# Covering a Strand, a Helix and a Loop: A Nanobody Against a Putative Nuclease

The binder sits over a patch where one edge strand of the target, a neighbouring helix and the loop between them come together. The patch is mixed: greasy side chains and small alanines lie beside charged arginines and acids. The target is a putative pre-16S rRNA nuclease from unclassified Acidobacteriota, and the binder is a nanobody, a single antibody domain that makes contact mainly through three loops, CDR1 to CDR3. Both sequences are numbered sequentially along the chain, not by an antibody scheme.

Every structure here is modelled, and every gain, loss or lack of change is a computer's estimate, not a laboratory result. Whether any of these designs really binds is unknown.

Target sequence: MSRILAVDWGERRIGLAVSDETRTLARPLPTLHVKGVREGQAGVAAQVVAQGAVRVVLGRPLHMDGRSSALEEKVTAFAAALARRLPSVDLVFWDERLTSVEAASMLRERGERVGRNKGRLDQVAAALLLQSYLDAGCP

Starting nanobody: QVQLVESGGGLVQAEGSLRLSCLVSGDMNKVIIMGWYRQAPGKQREFVARILRDGGTYYADSVRGRFTISKDNSKKTLYLQMGSLQPEDTAVYYCRLLRGNTYWGQGTQVTVSS

Computed backbone of the complex, before any changes:
Amino acid sequence: MSRILAVDWGERRIGLAVSDETRTLARPLPTLHVKGVREGQAGVAAQVVAQGAVRVVLGRPLHMDGRSSALEEKVTAFAAALARRLPSVDLVFWDERLTSVEAASMLRERGERVGRNKGRLDQVAAALLLQSYLDAGCP
Amino acid sequence: QVQLVESGGGLVQAEGSLRLSCLVSGDMNKVIIMGWYRQAPGKQREFVARILRDGGTYYADSVRGRFTISKDNSKKTLYLQMGSLQPEDTAVYYCRLLRGNTYWGQGTQVTVSS
Repeated sequence: MSRILAVDWGERRIGLAVSDETRTLARPLPTLHVKGVREGQAGVAAQVVAQGAVRVVLGRPLHMDGRSSALEEKVTAFAAALARRLPSVDLVFWDERLTSVEAASMLRERGERVGRNKGRLDQVAAALLLQSYLDAGCP
Repeated sequence: QVQLVESGGGLVQAEGSLRLSCLVSGDMNKVIIMGWYRQAPGKQREFVARILRDGGTYYADSVRGRFTISKDNSKKTLYLQMGSLQPEDTAVYYCRLLRGNTYWGQGTQVTVSS
């Protein structure tokens, strides 16, 4: 089996998670802290190669009513750039409307301050995104 | 909203050719990636070919040299020209489009007789 990597994209922080080879369980990877778009593209591409992933799942930051958000255009541009860097790797969009809220709730239950643990929030959100994709049968 | 309608499948003899078409409802200018996937009975769906917004093309090893993906933005149509067909190419072929979301067609059957 081959691994899947999930990306919770942001302009300065990119949350990452990777599946096991059986595509059963998602685990978080260290958050990428980037100064610009090119660094983010290169950093994600390097992780895809390092993890041996053959598919990248990109979260779509839609509004709660399912309408596209202002951030969606930036995520779309990132996806296009990543496709050019990794032509042999499959790309899929996946709905992430509730993962950040869920991730923040999980961190508060552990007594952690979300504002000072943004990297940890990104890790949890990326893992939840990937896990929901795996549980849906990797469509 | 995007809808994908595949056509052009059918029964063909080994070494024959088919051309699949995928008609896209909506503006193709915002499409990031278009591609073809296939699923044989009892197997997982597999990648066949993709074409990027800038025209770059990529193929699975099993079809490289035999299949050609192309698109015509004015006709809103993605194509897969399949040549030198073999029984192992028998599958349902799906069009896929990545544009703000992932969209799949309903598939078209290709059957290659020996």

In the starting model, CDR1 places Ile32 against the target's Thr76, Ala79, Ala80 and Phe93, and Ile33 against Ala83 and Leu91. In CDR2, Arg50 pairs with the target's Asp90, Leu52 rests on Ala83 and Arg84, and Tyr58 covers Pro87. In CDR3, Arg96 also pairs with Asp90, Leu98 lies along Leu91, Val92 and Phe93, and Gly100 and Asn101 meet Arg60. Each step below changes one or two binder residues and is compared with the running best.

## 1. Leucine 98 to phenylalanine, asparagine 101 to serine

What happens when two CDR3 residues change together, leucine 98 to phenylalanine and asparagine 101 to serine? The pair is predicted to be severely damaging, and the starting design remains the running best. Leu98 had been lying along the target's Leu91, Val92 and Phe93, and Asn101 against Arg60. The variant yields no trustworthy model of the complex, so its new contacts can't be read, and nothing here separates the larger ring at 98 from the smaller side chain at 101.

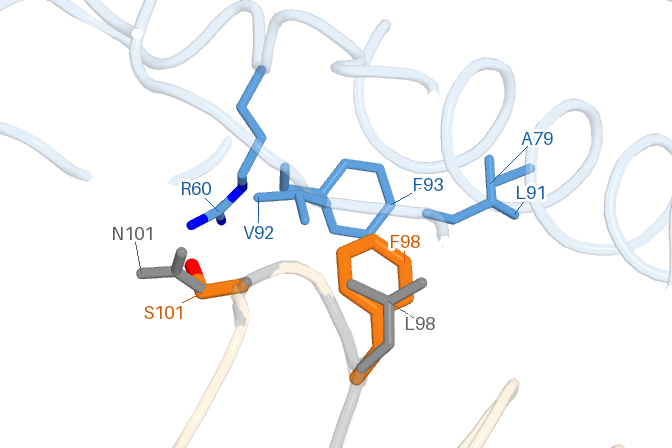
Leucine 98 to phenylalanine and asparagine 101 to serine, laid onto the earlier design's pose, with old side chains in gray, new ones in orange and the target's Arg60, Ala79, Leu91, Val92 and Phe93 in blue. Each close-up shows one of several predicted models, with close polar atoms joined by dashes; a bond that most other predictions lack is treated as absent in the text.

## 2. Asparagine 101 to tyrosine

Does position 101, near the end of CDR3, have room for asparagine 101 to tyrosine? The substitution is predicted to be tolerated, with binding essentially unchanged, so it is not carried forward. Tyr101 still rests on the target's Arg60, as Asn101 did, and adds a hydrogen bond to the target's Asp95. That extra bond brings no predicted gain, and the contacts don't show why.

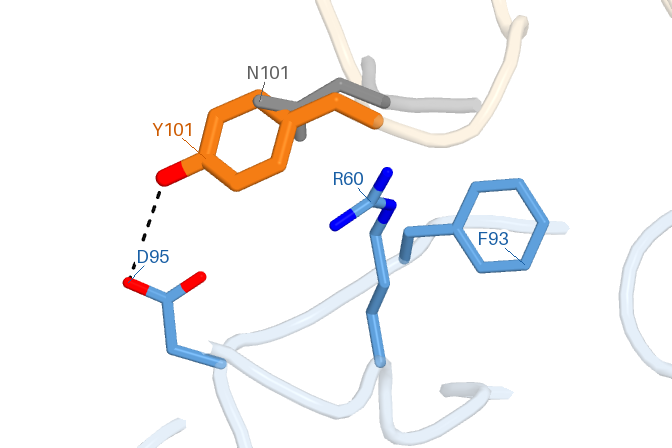
Asparagine 101 to tyrosine beside the target's Arg60, Phe93 and Asp95.

## 3. Tyrosine 58 to leucine, glycine 100 to aspartate

Can the binder take a change in CDR2, tyrosine 58 to leucine, along with one in CDR3, glycine 100 to aspartate? Predicted binding is drastically reduced, and the running best stays as it was. Tyr58 had covered the target's Pro87, while the backbone of Gly100 had formed a hydrogen bond with Arg60. The complex can't be modelled reliably with both substitutions present, so the loss can't be assigned to either one.

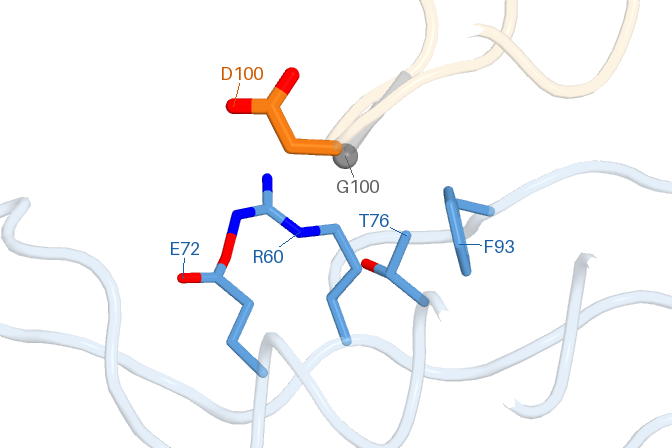
Glycine 100 to aspartate near the target's Arg60, Glu72, Thr76 and Phe93.

## 4. Arginine 96 to tyrosine

How much depends on the charged residue at the start of CDR3, if the step is arginine 96 to tyrosine? A great deal, it seems: this single substitution is predicted to be severely damaging and is dropped. Arg96 had formed a salt bridge with the target's Asp90 and a hydrogen bond to the backbone of Leu91. Tyrosine carries no positive charge to pair with Asp90, which probably contributes to the loss, although no dependable model of the variant exists to confirm it.

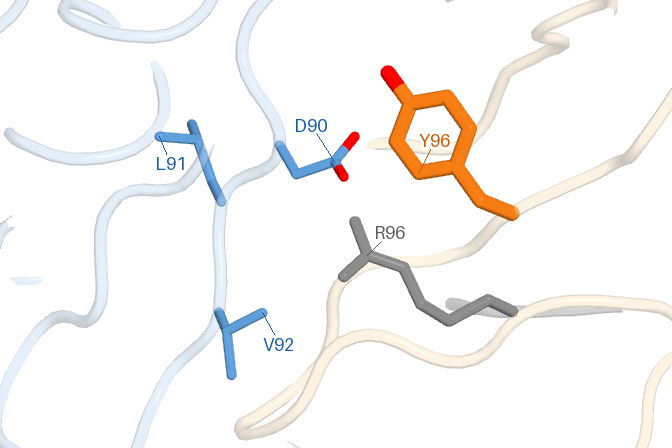
Arginine 96 to tyrosine facing the target's Asp90, Leu91 and Val92.

## 5. Glycine 100 to tryptophan

What if the CDR3 residue with no side chain receives the largest one, glycine 100 to tryptophan? The substitution is predicted to improve binding and becomes part of the running best. Gly100 had offered only a backbone hydrogen bond to the target's Arg60. Trp100 spreads over Arg60, Pro61, Glu72, Val75 and Phe93 and also hydrogen-bonds to Glu72.

Elsewhere, the binder's Asp54 gains a salt bridge with the target's Arg84 and Arg50 a bond to the backbone of Val89, while Arg96 loses its salt bridge with Asp90 and Thr102 its bond to the backbone of Phe93. The broad new aromatic contact likely outweighs those losses.

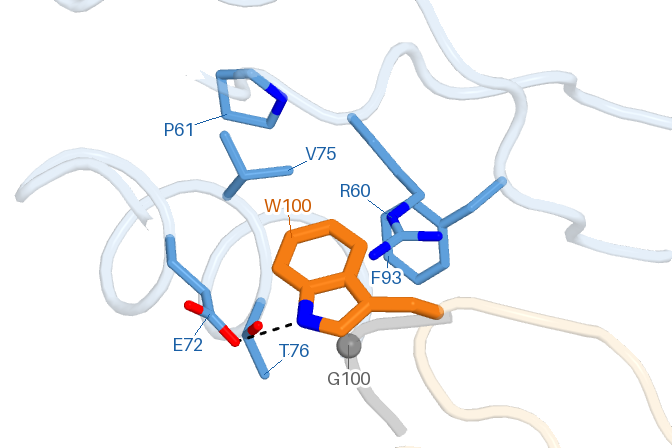
Glycine 100 to tryptophan among the target's Arg60, Pro61, Glu72, Val75, Thr76 and Phe93.

## 6. Leucine 52 to glutamate, tryptophan 100 to tyrosine

Would a smaller ring do at the new CDR3 position, tryptophan 100 to tyrosine, if CDR2 also changes, leucine 52 to glutamate? The combination is predicted to impair binding severely, so both residues stay as they are in the running best. There, Leu52 rests on the target's Arg84 and Trp100 covers its five-residue patch. No reliable arrangement emerges for the variant, and the step can't say whether the acid at 52, the smaller ring at 100 or both are at fault.

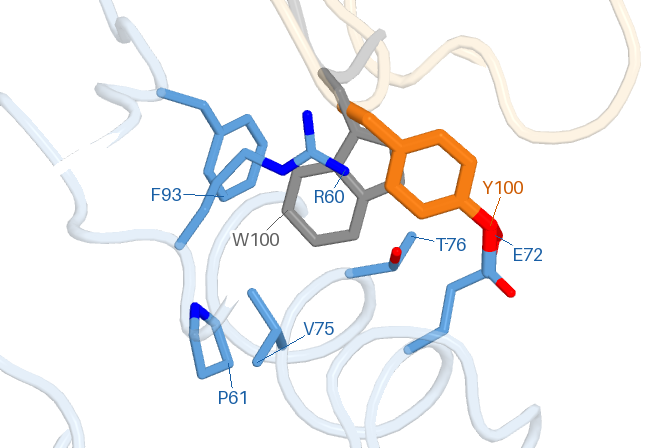
Tryptophan 100 to tyrosine near the target's Arg60, Pro61, Glu72, Val75, Thr76 and Phe93.

## 7. Leucine 52 to tryptophan

Does CDR2 welcome a large aromatic residue too, with leucine 52 to tryptophan? Predicted binding is reduced, and leucine is kept. Trp52 shifts from the target's Arg84 to Ala83 and Pro87. Arg96 regains its salt bridge with Asp90, but Tyr37 no longer rests on Asp90 and Arg50 loses its bond to the backbone of Val89. One plausible reading is that tryptophan is too bulky here and disturbs its neighbours.

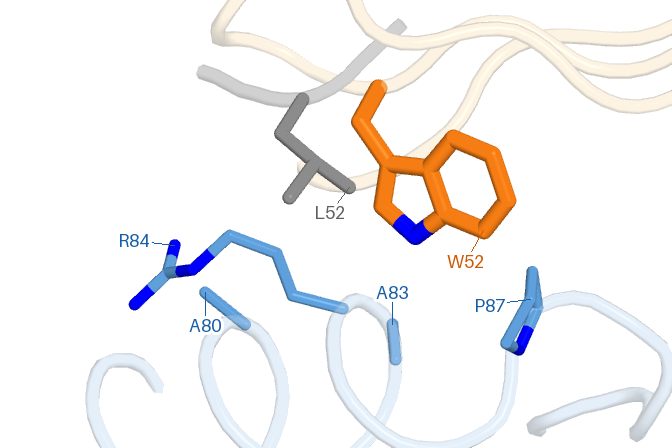
Leucine 52 to tryptophan over the target's Ala80, Ala83, Arg84 and Pro87.

## 8. Leucine 98 to phenylalanine

How does leucine 98 to phenylalanine fare by itself, now that Trp100 is in place? It is predicted to be severely damaging, and the running best keeps Leu98. That leucine touches the target's Leu91 and Phe93, a greasy surface that should in principle suit phenylalanine as well. The model of the variant is too uncertain to show what goes wrong, so the contacts leave this result unexplained.

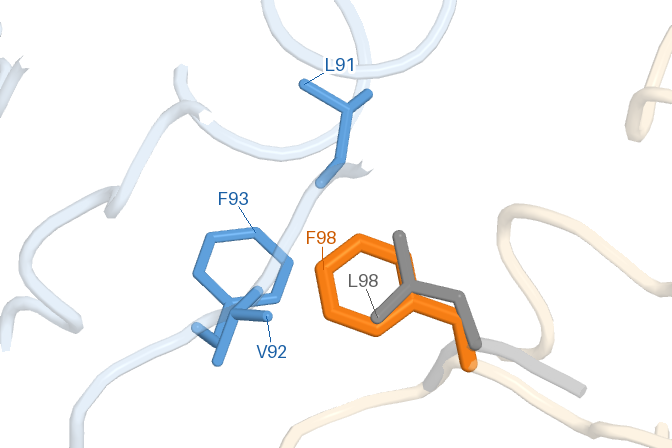
Leucine 98 to phenylalanine against the target's Leu91, Val92 and Phe93.

## 9. Tyrosine 58 to tryptophan

Can CDR2 trade one aromatic residue for a larger one, tyrosine 58 to tryptophan? Yes, but with no benefit: predicted binding is about the same, and the running best retains Tyr58. Both residues cover the target's Pro87. Tyr58 also touches Arg84, whereas Trp58 reaches Ser88 instead. Arg96 recovers its salt bridge with Asp90 as Tyr37 loses its contact with that same residue. Keeping an aromatic ring over the proline may be why the swap is tolerated.

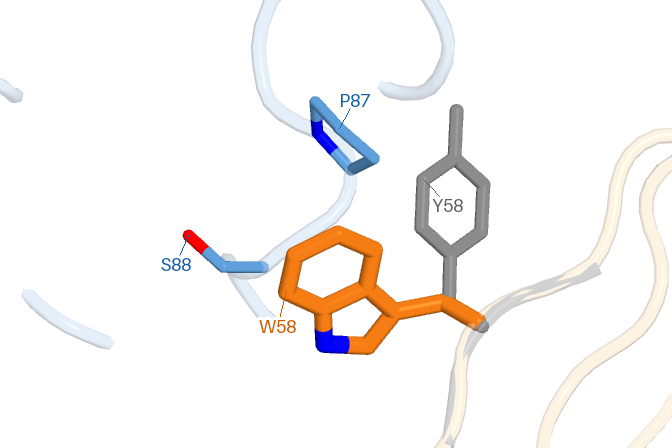
Tyrosine 58 to tryptophan beside the target's Pro87 and Ser88, with the old binder laid onto the new pose.

## 10. Isoleucine 33 to alanine, arginine 96 to glutamine

What becomes of the interface with isoleucine 33 to alanine in CDR1 and arginine 96 to glutamine in CDR3? The pair is predicted to be highly damaging and goes no further. In the running best, Ile33 rests on the target's Ala83, and Arg96 hydrogen-bonds to the backbone of Leu91. Alanine offers less greasy surface and glutamine has no charge, so either could plausibly hurt. With no believable model of the variant, their shares remain unknown.

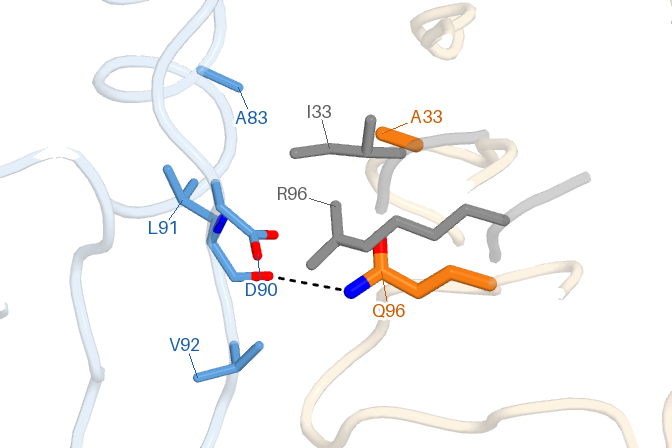
Isoleucine 33 to alanine and arginine 96 to glutamine near the target's Ala83, Asp90, Leu91 and Val92.

## 11. Isoleucine 33 to phenylalanine, tyrosine 58 to histidine

And if CDR1 gains a ring, isoleucine 33 to phenylalanine, while CDR2 takes a smaller one, tyrosine 58 to histidine? Together they are predicted to be advantageous, and both enter the running best. Phe33 now lies on the target's Leu91 rather than Ala83. His58 keeps Pro87 but gives up Arg84. Arg96 forms its salt bridge with Asp90 again, while Tyr37 loses its contact there. The restored charge pair may help, but the step doesn't reveal which substitution matters more.

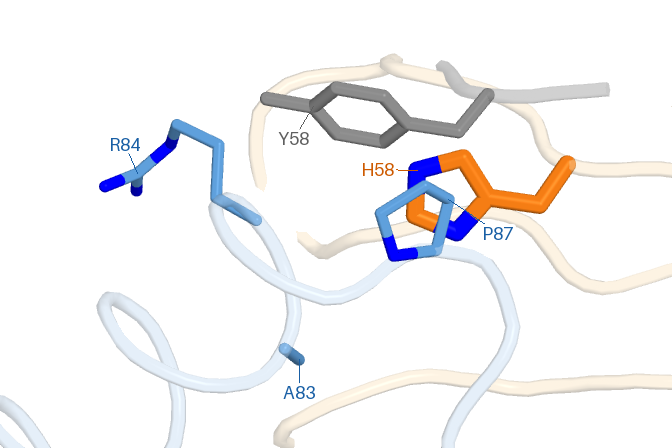
Tyrosine 58 to histidine near the target's Ala83, Arg84 and Pro87.

## 12. Leucine 98 to phenylalanine

Does leucine 98 to phenylalanine behave differently in a binder that carries Phe33 and His58? This time it is predicted to improve binding, and Phe98 joins the running best. Leu98 had touched the target's Leu91 and Phe93; Phe98 covers those and Val92. Around it, Ile32 gains Ala80, Phe33 gains Ala83 and Tyr37 returns to Asp90, while Leu52 gives up Ala83.

The wider greasy contact probably helps. Since the same substitution is predicted to fail in step 8, its value appears to depend on the changes at 33 and 58, singly or together.

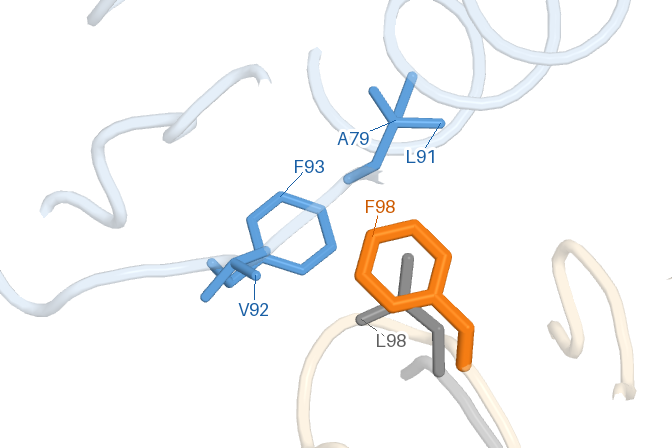
Leucine 98 to phenylalanine against the target's Ala79, Leu91, Val92 and Phe93.

## 13. Tryptophan 100 to aspartate

Could a charge replace the big ring in CDR3, with tryptophan 100 to aspartate? Predicted binding is reduced, so Trp100 stays. Asp100 does form a salt bridge with the target's Arg60, but the contacts with Pro61, Glu72, Val75 and Phe93 disappear. Asn101 also loses its hydrogen bond to Arg60, and Arg50 its contact with Ala83. A single charge pair probably can't make up for so much lost surface.

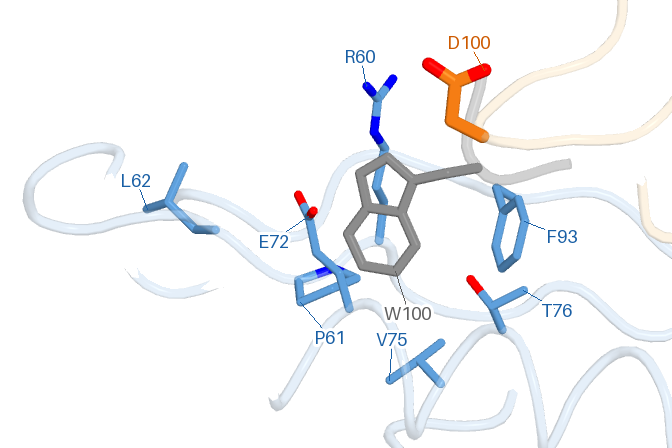
Tryptophan 100 to aspartate near the target's Arg60, Pro61, Leu62, Glu72, Val75, Thr76 and Phe93.

## 14. Lysine 30 to glycine, tryptophan 100 to aspartate

What if tryptophan 100 to aspartate comes with a CDR1 change, lysine 30 to glycine? The pair is predicted to be severely damaging, a larger loss than aspartate 100 causes alone, and the running best is unchanged. Lys30 only grazes the target's Glu72 and Thr76. The extra loss hints that removing this side chain matters, perhaps because its positive charge lies near Glu72, but the variant's model is too unsure to test that.

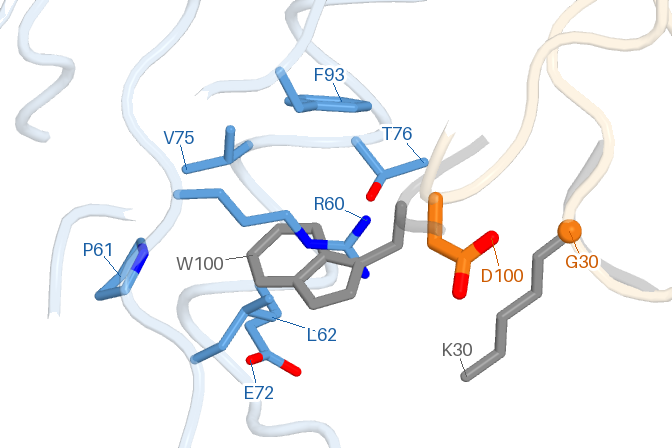
Lysine 30 to glycine and tryptophan 100 to aspartate near the target's Arg60, Pro61, Leu62, Glu72, Val75, Thr76 and Phe93.

## 15. Lysine 30 to arginine, isoleucine 32 to leucine

Do two close relatives serve equally well in CDR1, lysine 30 to arginine and isoleucine 32 to leucine? They don't: together they are predicted to impair binding severely, and neither is kept. Arg30 makes only slight contact with the target's Glu72 and Glu73. Leu32 keeps Thr76 but loses Ala79, Ala80 and Phe93, and Phe33 comes away from Ala83. New framework contacts from Arg45 and Phe47 don't compensate. The lost greasy contact may explain much of this, though the two substitutions were never separated.

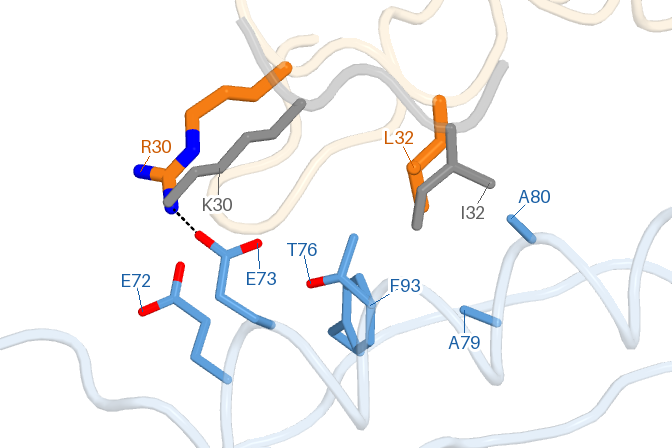
Lysine 30 to arginine and isoleucine 32 to leucine near the target's Glu72, Glu73, Thr76, Ala79, Ala80 and Phe93.

## Where the steps lead

The overall best is the design from step 12, with Phe33, His58, Phe98 and Trp100. It is predicted to bind far better than the starting nanobody, and its modelled interface is confident.

Final nanobody: QVQLVESGGGLVQAEGSLRLSCLVSGDMNKVIFMGWYRQAPGKQREFVARILRDGGTHYADSVRGRFTISKDNSKKTLYLQMGSLQPEDTAVYYCRLFRWNTYWGQGTQVTVSS

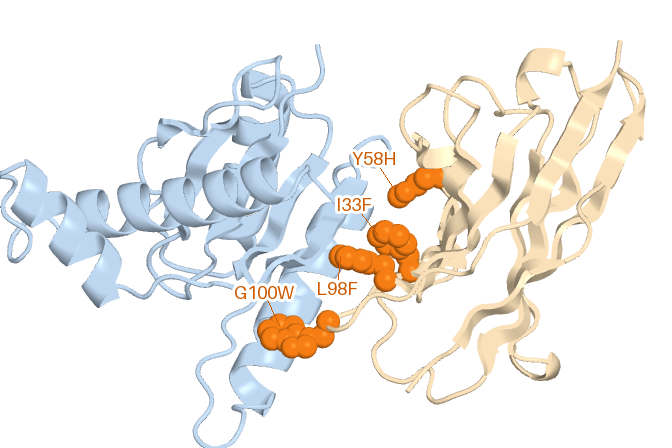
The whole final complex, with the target in pale blue, the binder in pale orange and the side chains that differ from the start as orange spheres.

## What this target wants from a binder

The predictions favor a large aromatic residue at binder position 100, where tryptophan covers the target's Arg60, Pro61, Glu72, Val75 and Phe93. Aspartate is a poor substitute even though it pairs with Arg60, and tyrosine was tried only alongside another change.

At position 96 they favor keeping arginine, which can pair with Asp90 and bond to the backbone of Leu91. Tyrosine alone is predicted to be very costly; glutamine failed only in company.

The target's strand, Leu91 to Phe93, calls for a greasy side chain at position 98. Phenylalanine is the better choice only once Phe33 and His58 are present, so it should be judged in context. Those two arrived together, and their separate worth is unknown. A ring at 58 suits Pro87, since tryptophan there is also tolerated.

At position 52, leucine is favored over bulky tryptophan, and glutamate is a doubtful choice. Ile32 is best left alone where it meets the target's helix, as is Lys30 near Glu72, though the evidence for both comes from paired substitutions. Position 101 accepts tyrosine without gain. Above all, the predictions caution against giving up broad greasy contact for a single new charge pair.